# Designing an antibody against a Ruminococcus carbohydrate-binding module

The target is a Ruminococcus protein containing a family 65 carbohydrate-binding module, and the sequence used here may be just one domain of it. The binder is an antibody Fv.

Target sequence: MQGATEPVDPVDPVDPDKPEQDPYVSIFWGAKSCGSWGQAVSVMTSKNYGSFDVSYLSSNGYFYVEYSGAENELELILQSWSGGANWARVQPSETGRANDHYYAKFTYADCVKELGAGFDKLDQLHAAAKNGDITVYSICYCTPAR

Starting antibody: VH: EVQLQESGPSLVKPSQTLSLTCSVTGDDTYFFDWSWIRKFPGNKLEYMGYINPGGKTNYHPSLKSRISITRDTSKNQHYLQLSSVTTEDTATYYCANLNQNYWGEGTLVTVSA VL: DIVLTQSPATLSVTPGDSVSLSCRASQSIKDSLHWYQQKSHESPRLLIKYASERFSGIPSRFSGSGSGTDFTLSINSVETEDFGMYFCQQQRIPQITFGGGTKLEIK

Co-folded model of the target and the binder:
């Protein structure tokens, strides 16, 4: 298992006691908030001199976002200046609760469908609010283990 | 809160270069496309182009030979230059961040002898 | 380039009428279509984003529908402050374009 080093968040470790957890890479950890139609977290990809390296993201993985606010308020926005779609909105494939927070999953397949291209065309990732206030605590890319 | 304000000359002579500044207060010029749009006297809107966070530009094809959009991130300013203007370039010019719905108030530039 | 064709060019109505404004895209833009109102001497005001999602603070008499190439802005019971220009704008590709506009005027 290569590489995710996300600190255990005592407020919301998703299933910290399960014997199996998907390997992950941390993209954001902290707490950032936005209001309606804003973006709480924005991350440039490494080809745009940011910290997010897309080259190791497997096609069977998913983004996992931990947040608070209302369960259905979070979406991802994918930006491509390099051949994918402009400001593409991705809805979660699954949401749920973990302790005092919500989580949302965004599959690789749904992201590629909305971007209209592979992740080599992804230039920015945003965790964004639809209509209400949100706080985003973490963004990971998770890959199901074998 | 983000606010945008256009500034520059209101009168430009034909064949000169139109130069405008967009000053941004508040935050977030770093992560978004910053656009210039103009409204002609007949109430038509034209998207002129953008500069992205990495400094790359994309221009309307009809303007590509005459337009330059640049920025100074230390001053939170974006700049429009349009060379070789004619009277058809008379318009109200807006700077905008369309992703977050921020618009400047617009500035009328008249191109006249 | 993605061309947006708005119709009608002018729509004359009496306050209280309900109206529909059309925007047609030259190729599919999914739901990446936004509607703006612009009154004289003002900046464009975002009404509807993503074809059907009302922007914060916009009255419920405004609604949007459509996807792909055909889009409609509806105003239920036009009020006197609604007269002015209406524009559609696509965001599907980085070369953003606006429609030619519809003027909503008092009959």
């Amino acid at each position: 298992m290569q590489g995710a080093t996300e600190p255990v968040d005592p407020v919301d470790p998703v299933d910290p006691d399960k014997p199996e957890q998907d390997p992950y890479v941390s993209i954001f950890w902290g707490a950032k908030s936005c209001g309606s139609w804003g973006q709480a977290v924005s991350v440039m990809t490494s080809k745009n001199y940011g910290s997010f390296d897309v080259s190791y993201l497997s096609s069977n993985g998913y983004f996992y976002v931990e947040y608070s606010g209302a369960e259905n308020e979070l979406e991802l926005i994918l930006q491509s200046w390099s051949g994918g779609a402009n400001w593409a909105r991705v809805q979660p494939s699954e949401t749920g609760r973990a302790n005092d927070h919500y989580y949302a999953k965004f599959t690789y397949a749904d992201c590629v469908k909305e971007l209209g291209a592979g992740f080599d065309k992804l230039d920015q990732l945003h965790a964004a609010a639809k209509n209400g206030d949100i706080t985003v605590y973490s963004i990971c890319y998770c890959t199901p283990a074998r | 809160e983000v606010q945008l304000q256009e500034s520059g000359p209101s009168l430009v002579k034909p064949s000169q270069t139109l130069s405008l500044t967009c000053s941004v207060t508040g935050d977030d010029t770093y992560f978004f496309d910053w656009s210039w749009i103009r409204k002609f006297p007949g109430n038509k809107l034209e998207y002129m182009g953008y500069i992205n966070p990495g400094g790359k530009t994309n221009y309307h094809p009809s303007l590509k030979s005459r337009i330059s959009i640049t920025r100074d991130t230390s001053k939170n300013q974006h700049y429009l230059q349009l060379s070789s203007v004619t009277t058809e370039d008379t318009a109200t010019y807006y700077c905008a961040n369309l992703n977050q719905n921020y618009w400047g108030e617009g500035t009328l530039v008249t191109v006249s002898a | 380039d993605i061309v947006l064709t708005q119709s009608p060019a002018t729509l004359s109505v009496t306050p209280g009428d309900s109206v529909s404004l059309s925007c047609r895209a030259s190729q599919s833009i999914k739901d990446s279509l936004h509607w703006y109102q612009q009154k004289s001497h003002e900046s464009p005001r975002l009404l509807i984003k993503y074809a059907s999602e009302r922007f914060s603070g916009i009255p419920s008499r405004f609604s949007g529908s459509g996807s792909g190439t055909d889009f409609t802005l509806s105003i239920n019971s036009v009020e006197t402050e609604d007269f002015g220009m209406y524009f559609c704008q696509q965001q599907r590709i980085p070369q953003i374009t606006f429609g030619g506009g519809t003027k909503l005027e008092i009959k």

The site on the target includes three loop tryptophans, Trp37, Trp81 and Trp87. Around them lie the polar Gln39 and Asn86, the strand residues Ser42, Met44 and Arg89, and a helix carrying Lys113 and Glu114. Numbering runs sequentially along each chain and follows no antibody scheme.

All structures and binding effects described here are computed, not measured. Each design is compared with the parent, meaning the best design so far.

## The heavy-chain loops around target Trp81

Heavy-chain D33E, in CDR-H1, comes out level with the parent in the prediction. Asp33 hydrogen-bonds to target Trp81 and rests against it. The longer Glu keeps the bond but not the packing, and heavy-chain Phe32 loses contact with target Trp87. The parent is unchanged.

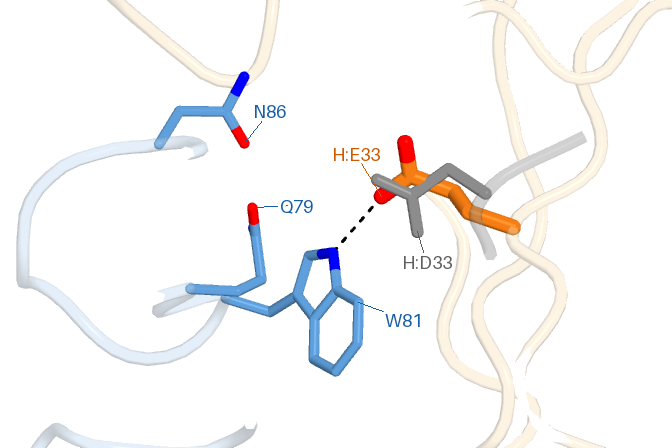
Heavy-chain D33E, with the old side chain in gray, the new one in orange, and target Gln79, Trp81 and Asn86 in blue. Each close-up shows one of several predicted models, with close polar atoms joined by dashes; the text counts only contacts that most of the models share.

Heavy-chain Y50H/light-chain P94Y also makes no clear predicted difference. In CDR-H2, His50 gives up the tyrosine's contact with target Trp81, while in CDR-L3, Tyr94 lies against Trp81 where the proline met target Asn86. Among other shifts, heavy-chain Asp33 lets go of Trp81 and heavy-chain Lys56 bonds to its backbone. Gains and losses may cancel, and neither substitution is kept.

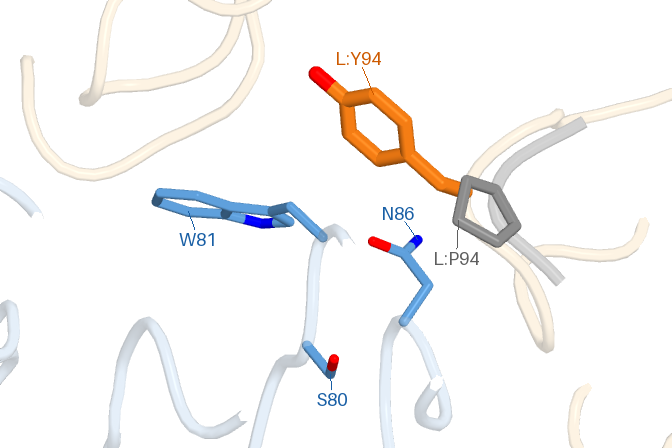
Light-chain P94Y beside target Ser80, Trp81 and Asn86.

## CDR-L2 and the CDR3 loops around target Trp87

With light-chain Y50L, the design falls far behind in the prediction. The parent's Tyr50, in CDR-L2, hydrogen-bonds to target Trp87 and lies against target Arg89. The leucine design cannot be placed reliably on the target, so its contacts are unknown. Losing a flat ring, a common partner for arginine, is a plausible cause.

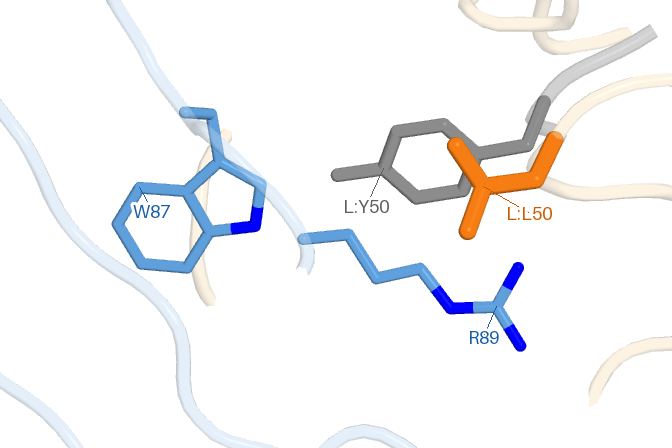
Light-chain Y50L with target Trp87 and Arg89.

Heavy-chain Q100N/light-chain Q91M comes out ahead in the prediction and becomes the parent. The shorter Asn100 in CDR-H3 preserves the hydrogen bond to target Gln39. Met91 in CDR-L3 keeps the backbone bond to target Asn86, though not the glutamine's packing against target Trp87. Heavy-chain Phe31 gains target Val43, and heavy-chain Phe32 leaves Trp87. These contacts do not explain the gain, and neither substitution can be credited alone.

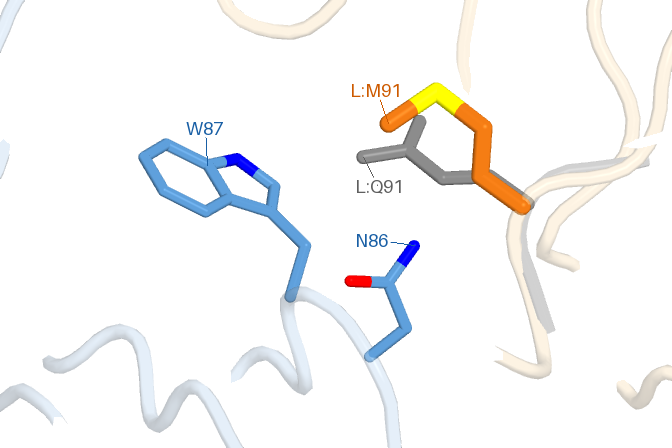
Light-chain Q91M next to target Asn86 and Trp87.

The prediction puts light-chain Y50E behind the new parent. Here Tyr50 touches both Trp37 and Arg89 of the target, whereas Glu reaches only Arg89 and forms no salt bridge with it. An opposite charge appears to be a poor replacement for the ring's broad surface.

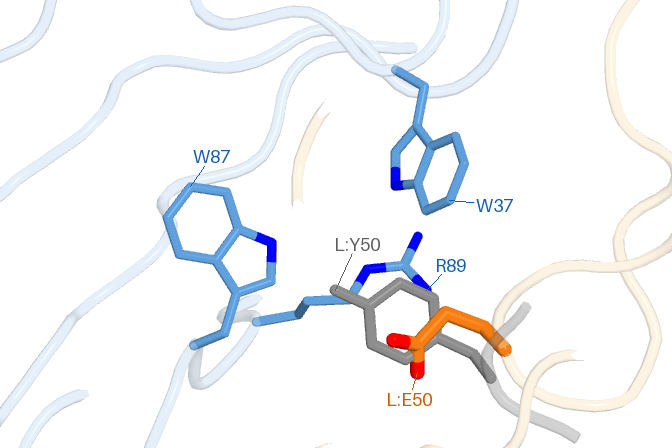
Light-chain Y50E among target Trp37, Trp87 and Arg89.

Heavy-chain K56W/N99M comes out behind in the prediction and is dropped. Lys56 in CDR-H2 only grazes target Trp81, while Trp56 packs against it and target Ser82. Met99 in CDR-H3 retains the asparagine's contact with target Trp87 and adds a backbone hydrogen bond to target Trp37. However, heavy-chain Tyr50 loses Trp81. The added contacts may come at the expense of a more useful one, but the cost cannot be assigned to either substitution.

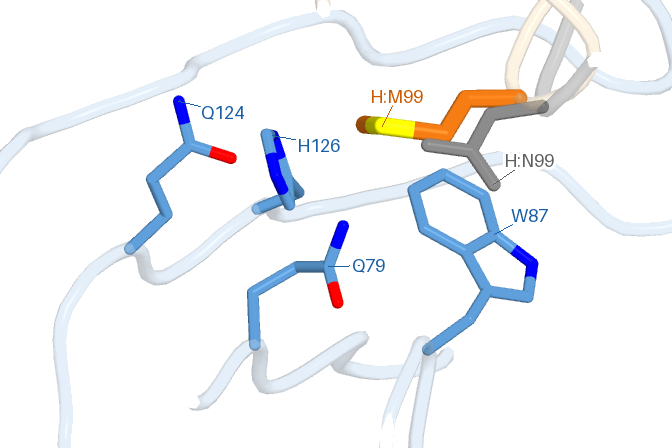
Heavy-chain N99M with target Gln79, Trp87, Gln124 and His126.

Light-chain Y50R lands far behind the parent in the prediction. Arg50 forms a salt bridge with target Glu75, and heavy-chain Asp33 gains a hydrogen bond to target Gln79. Yet the tyrosine's contact with target Trp37 is gone, and a positive charge now sits against target Arg89. Repulsion probably compounds the loss of the ring.

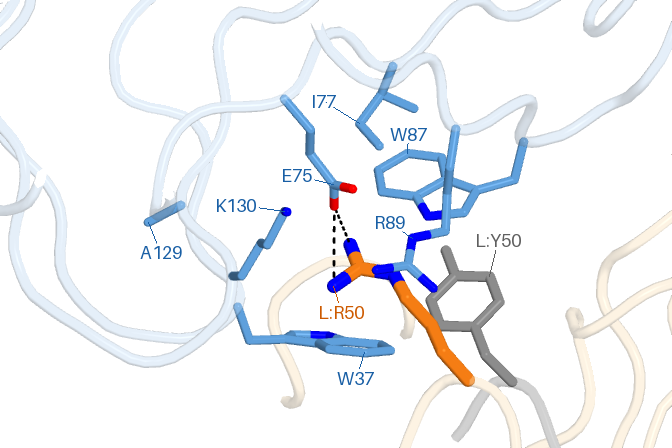
Light-chain Y50R amid target residues including Trp37, Glu75, Trp87 and Arg89.

## CDR-H1 beside target Trp81

Heavy-chain D33E, made on the parent carrying heavy-chain Asn100 and light-chain Met91, comes out ahead in the prediction and is carried forward. In this parent Asp33 only packs against target Trp81. Glu33 both packs and hydrogen-bonds there, and light-chain Pro94 also gains Trp81. The extra methylene may bring the carboxylate within bonding reach. In the starting antibody Asp already makes that bond, which could explain why the same substitution is neutral there.

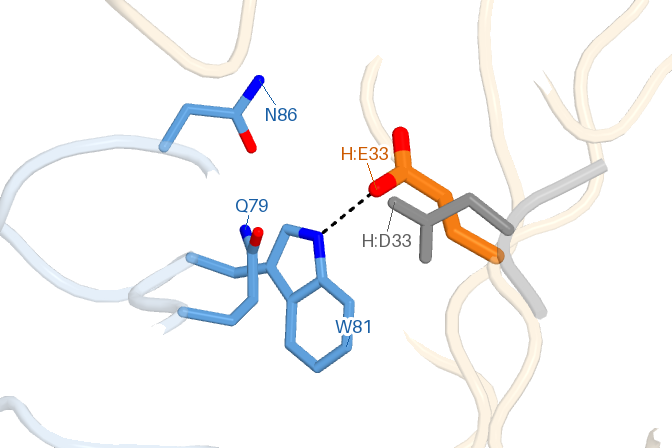
Heavy-chain D33E near target Gln79, Trp81 and Asn86.

## The surface spanning target Trp37, Trp87 and Arg89

Heavy-chain N99Q/light-chain K49R moves ahead in the prediction and becomes the parent. Both substitutions preserve their chemistry and partners: Gln99 lies against target Trp87, and the framework residue Arg49 against target Trp37. Light-chain Arg92 gains a hydrogen bond to the backbone of target Glu114. On the other side, Arg49 approaches the like charge of target Arg89, and heavy-chain Glu33 loses its packing with target Trp81. These mixed changes leave the source of the gain unclear.

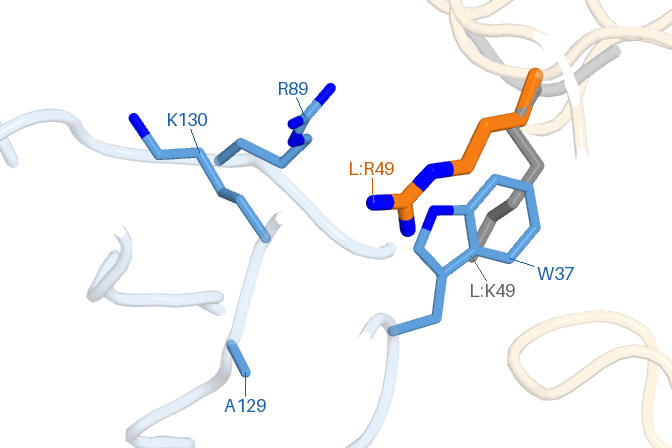
Light-chain K49R with target Trp37, Arg89, Ala129 and Lys130.

For light-chain Y50F, the prediction is about even, so Tyr stays. Phe cannot make the tyrosine's hydrogen bond to the backbone of target Trp87, but it packs against both that residue and target Arg89. Set beside the Leu, Glu and Arg designs, this suggests that the aromatic ring matters more than the hydroxyl.

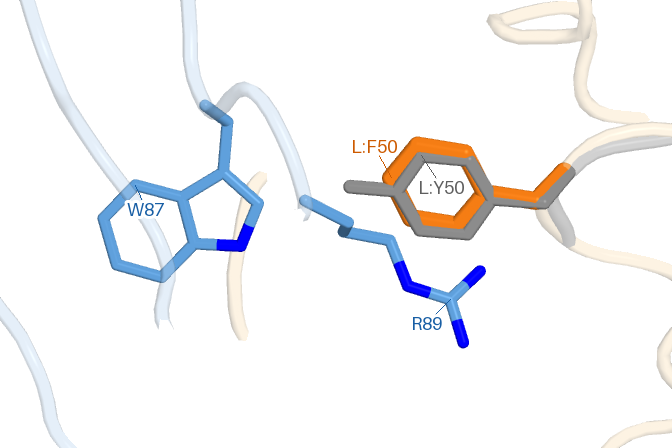
Light-chain Y50F alongside target Trp87 and Arg89.

Heavy-chain N52D/light-chain R49L roughly ties with the parent in the prediction and is not kept. Asp52 in CDR-H2 still meets target Trp81, and Leu49 still meets target Trp37 without placing a positive charge near target Arg89. The salt bridge to Arg89 passes from light-chain Glu53 to light-chain Asp31, while light-chain Arg92 loses its bond to target Glu114. Both substitutions may be tolerated, or their effects may offset each other.

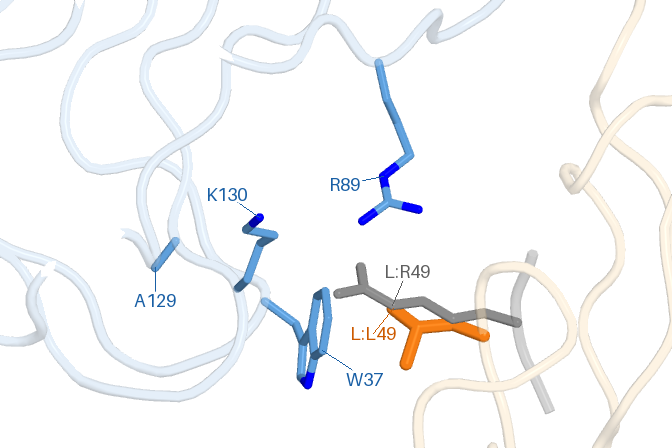
Light-chain R49L near target Trp37, Arg89, Ala129 and Lys130.

Light-chain M91Q, which restores the starting residue, leaves the prediction essentially unchanged. The backbone bond to target Asn86 survives, while packing against target Trp87 and the bond from light-chain Arg92 to target Glu114 disappear. Met stays in the parent but seems dispensable. That hints at a role for heavy-chain Q100N in the earlier paired gain, although the background has since changed.

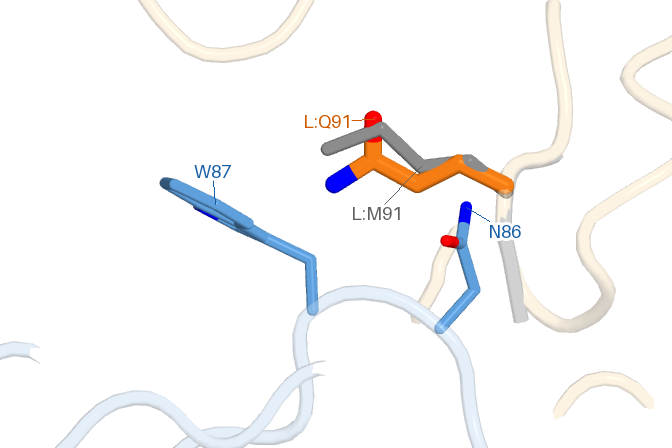
Light-chain M91Q beside target Asn86 and Trp87.

## The CDR1 loops at target Ser42 and Glu114

Heavy-chain Y30E/light-chain K30R comes out level in the prediction, and the parent stands. Glu30 loses the tyrosine's hydrogen bond to the backbone of target Ser42 and its packing against target Met44. Arg30 keeps the lysine's salt bridge with target Glu114 and adds a bond to the backbone of target Lys113. Heavy-chain Gln99 also bonds to target Asn86, so the new polar contacts may compensate for the missing tyrosine.

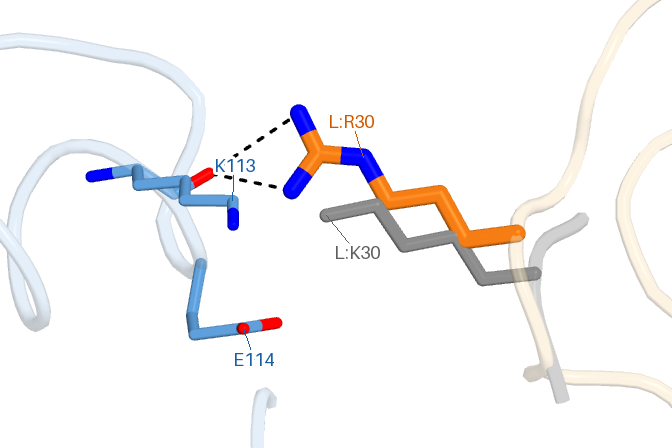
Light-chain K30R with target Lys113 and Glu114.

## CDR-H2 and CDR-L3 at target Trp81 and Asn86

Heavy-chain N52F puts the design far behind in the prediction. Phe52 contacts target Trp81 as Asn does, but heavy-chain Glu33 loses its hydrogen bond to that tryptophan and heavy-chain Tyr50 loses its packing there. Since the design with the small Asp holds level, the likely problem is a bulky ring crowding out its neighbours.

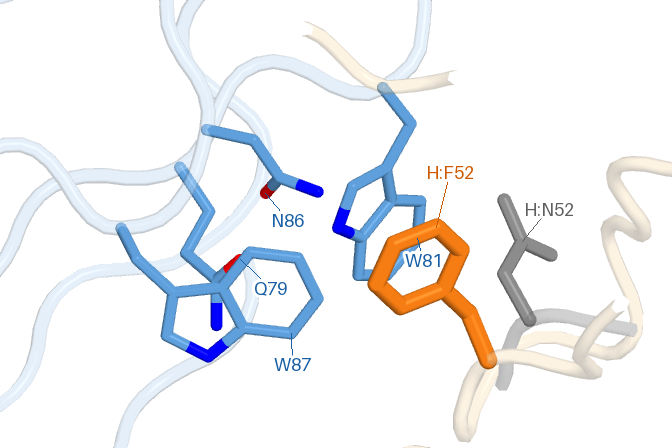
Heavy-chain N52F among target Gln79, Trp81, Asn86 and Trp87.

Light-chain I93R is neither ahead nor behind in the prediction and is not adopted. Both Ile and Arg merely brush target Asn86, so this CDR-L3 side chain probably contributes little.

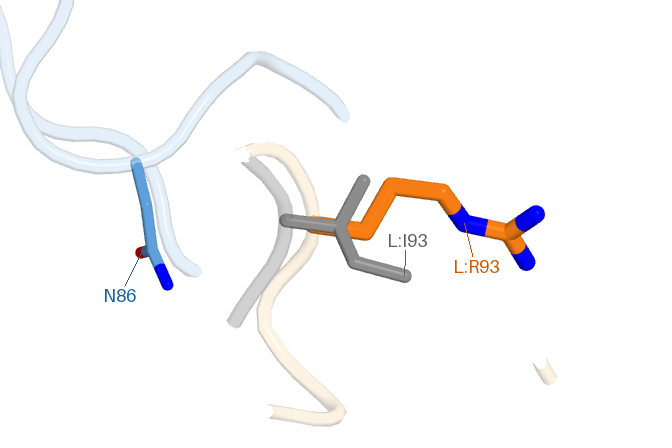
Light-chain I93R near target Asn86.

## The whole interface

The best design carries heavy-chain D33E/N99Q/Q100N and light-chain K49R/Q91M. It comes out far ahead of the starting antibody in the prediction, with a confidently modelled interface.

Final antibody: VH: EVQLQESGPSLVKPSQTLSLTCSVTGDDTYFFEWSWIRKFPGNKLEYMGYINPGGKTNYHPSLKSRISITRDTSKNQHYLQLSSVTTEDTATYYCANLQNNYWGEGTLVTVSA VL: DIVLTQSPATLSVTPGDSVSLSCRASQSIKDSLHWYQQKSHESPRLLIRYASERFSGIPSRFSGSGSGTDFTLSINSVETEDFGMYFCQQMRIPQITFGGGTKLEIK

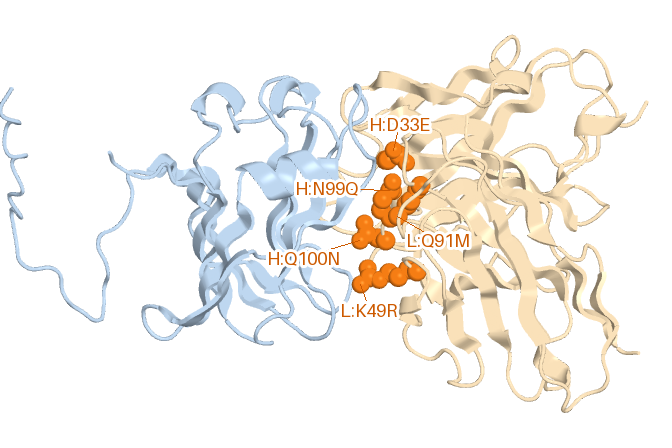
The final complex, with the target in pale blue, the antibody in pale orange, and side chains that differ from the start as orange spheres.

The predictions favor a binder that engages all three target tryptophans. At Trp81, they favor a hydrogen-bonding Glu at heavy-chain position 33, at least in the later background, and a small polar residue at heavy-chain position 52. Heavy-chain Tyr50 and Pro53 and light-chain Pro94 complete the packing there.

At target Trp87 and Arg89, the clearest preference is for an aromatic ring, Tyr or Phe, at light-chain position 50. Target Trp37 accepts packing from Lys, Arg or Leu at light-chain position 49. The favored CDR-H3 has amide side chains, Gln99 against target Trp87 and Asn100 bonded to target Gln39, though neither is tested alone. CDR-L3 holds target Asn86 through backbone bonds, with some freedom in the side chains at light-chain positions 91 and 93.

The predictions argue against Leu or a charged residue at light-chain position 50, a bulky ring at heavy-chain position 52, and the heavy-chain Trp56 and Met99 pairing. More broadly, they disfavor added bulk that displaces the existing contacts around target Trp81.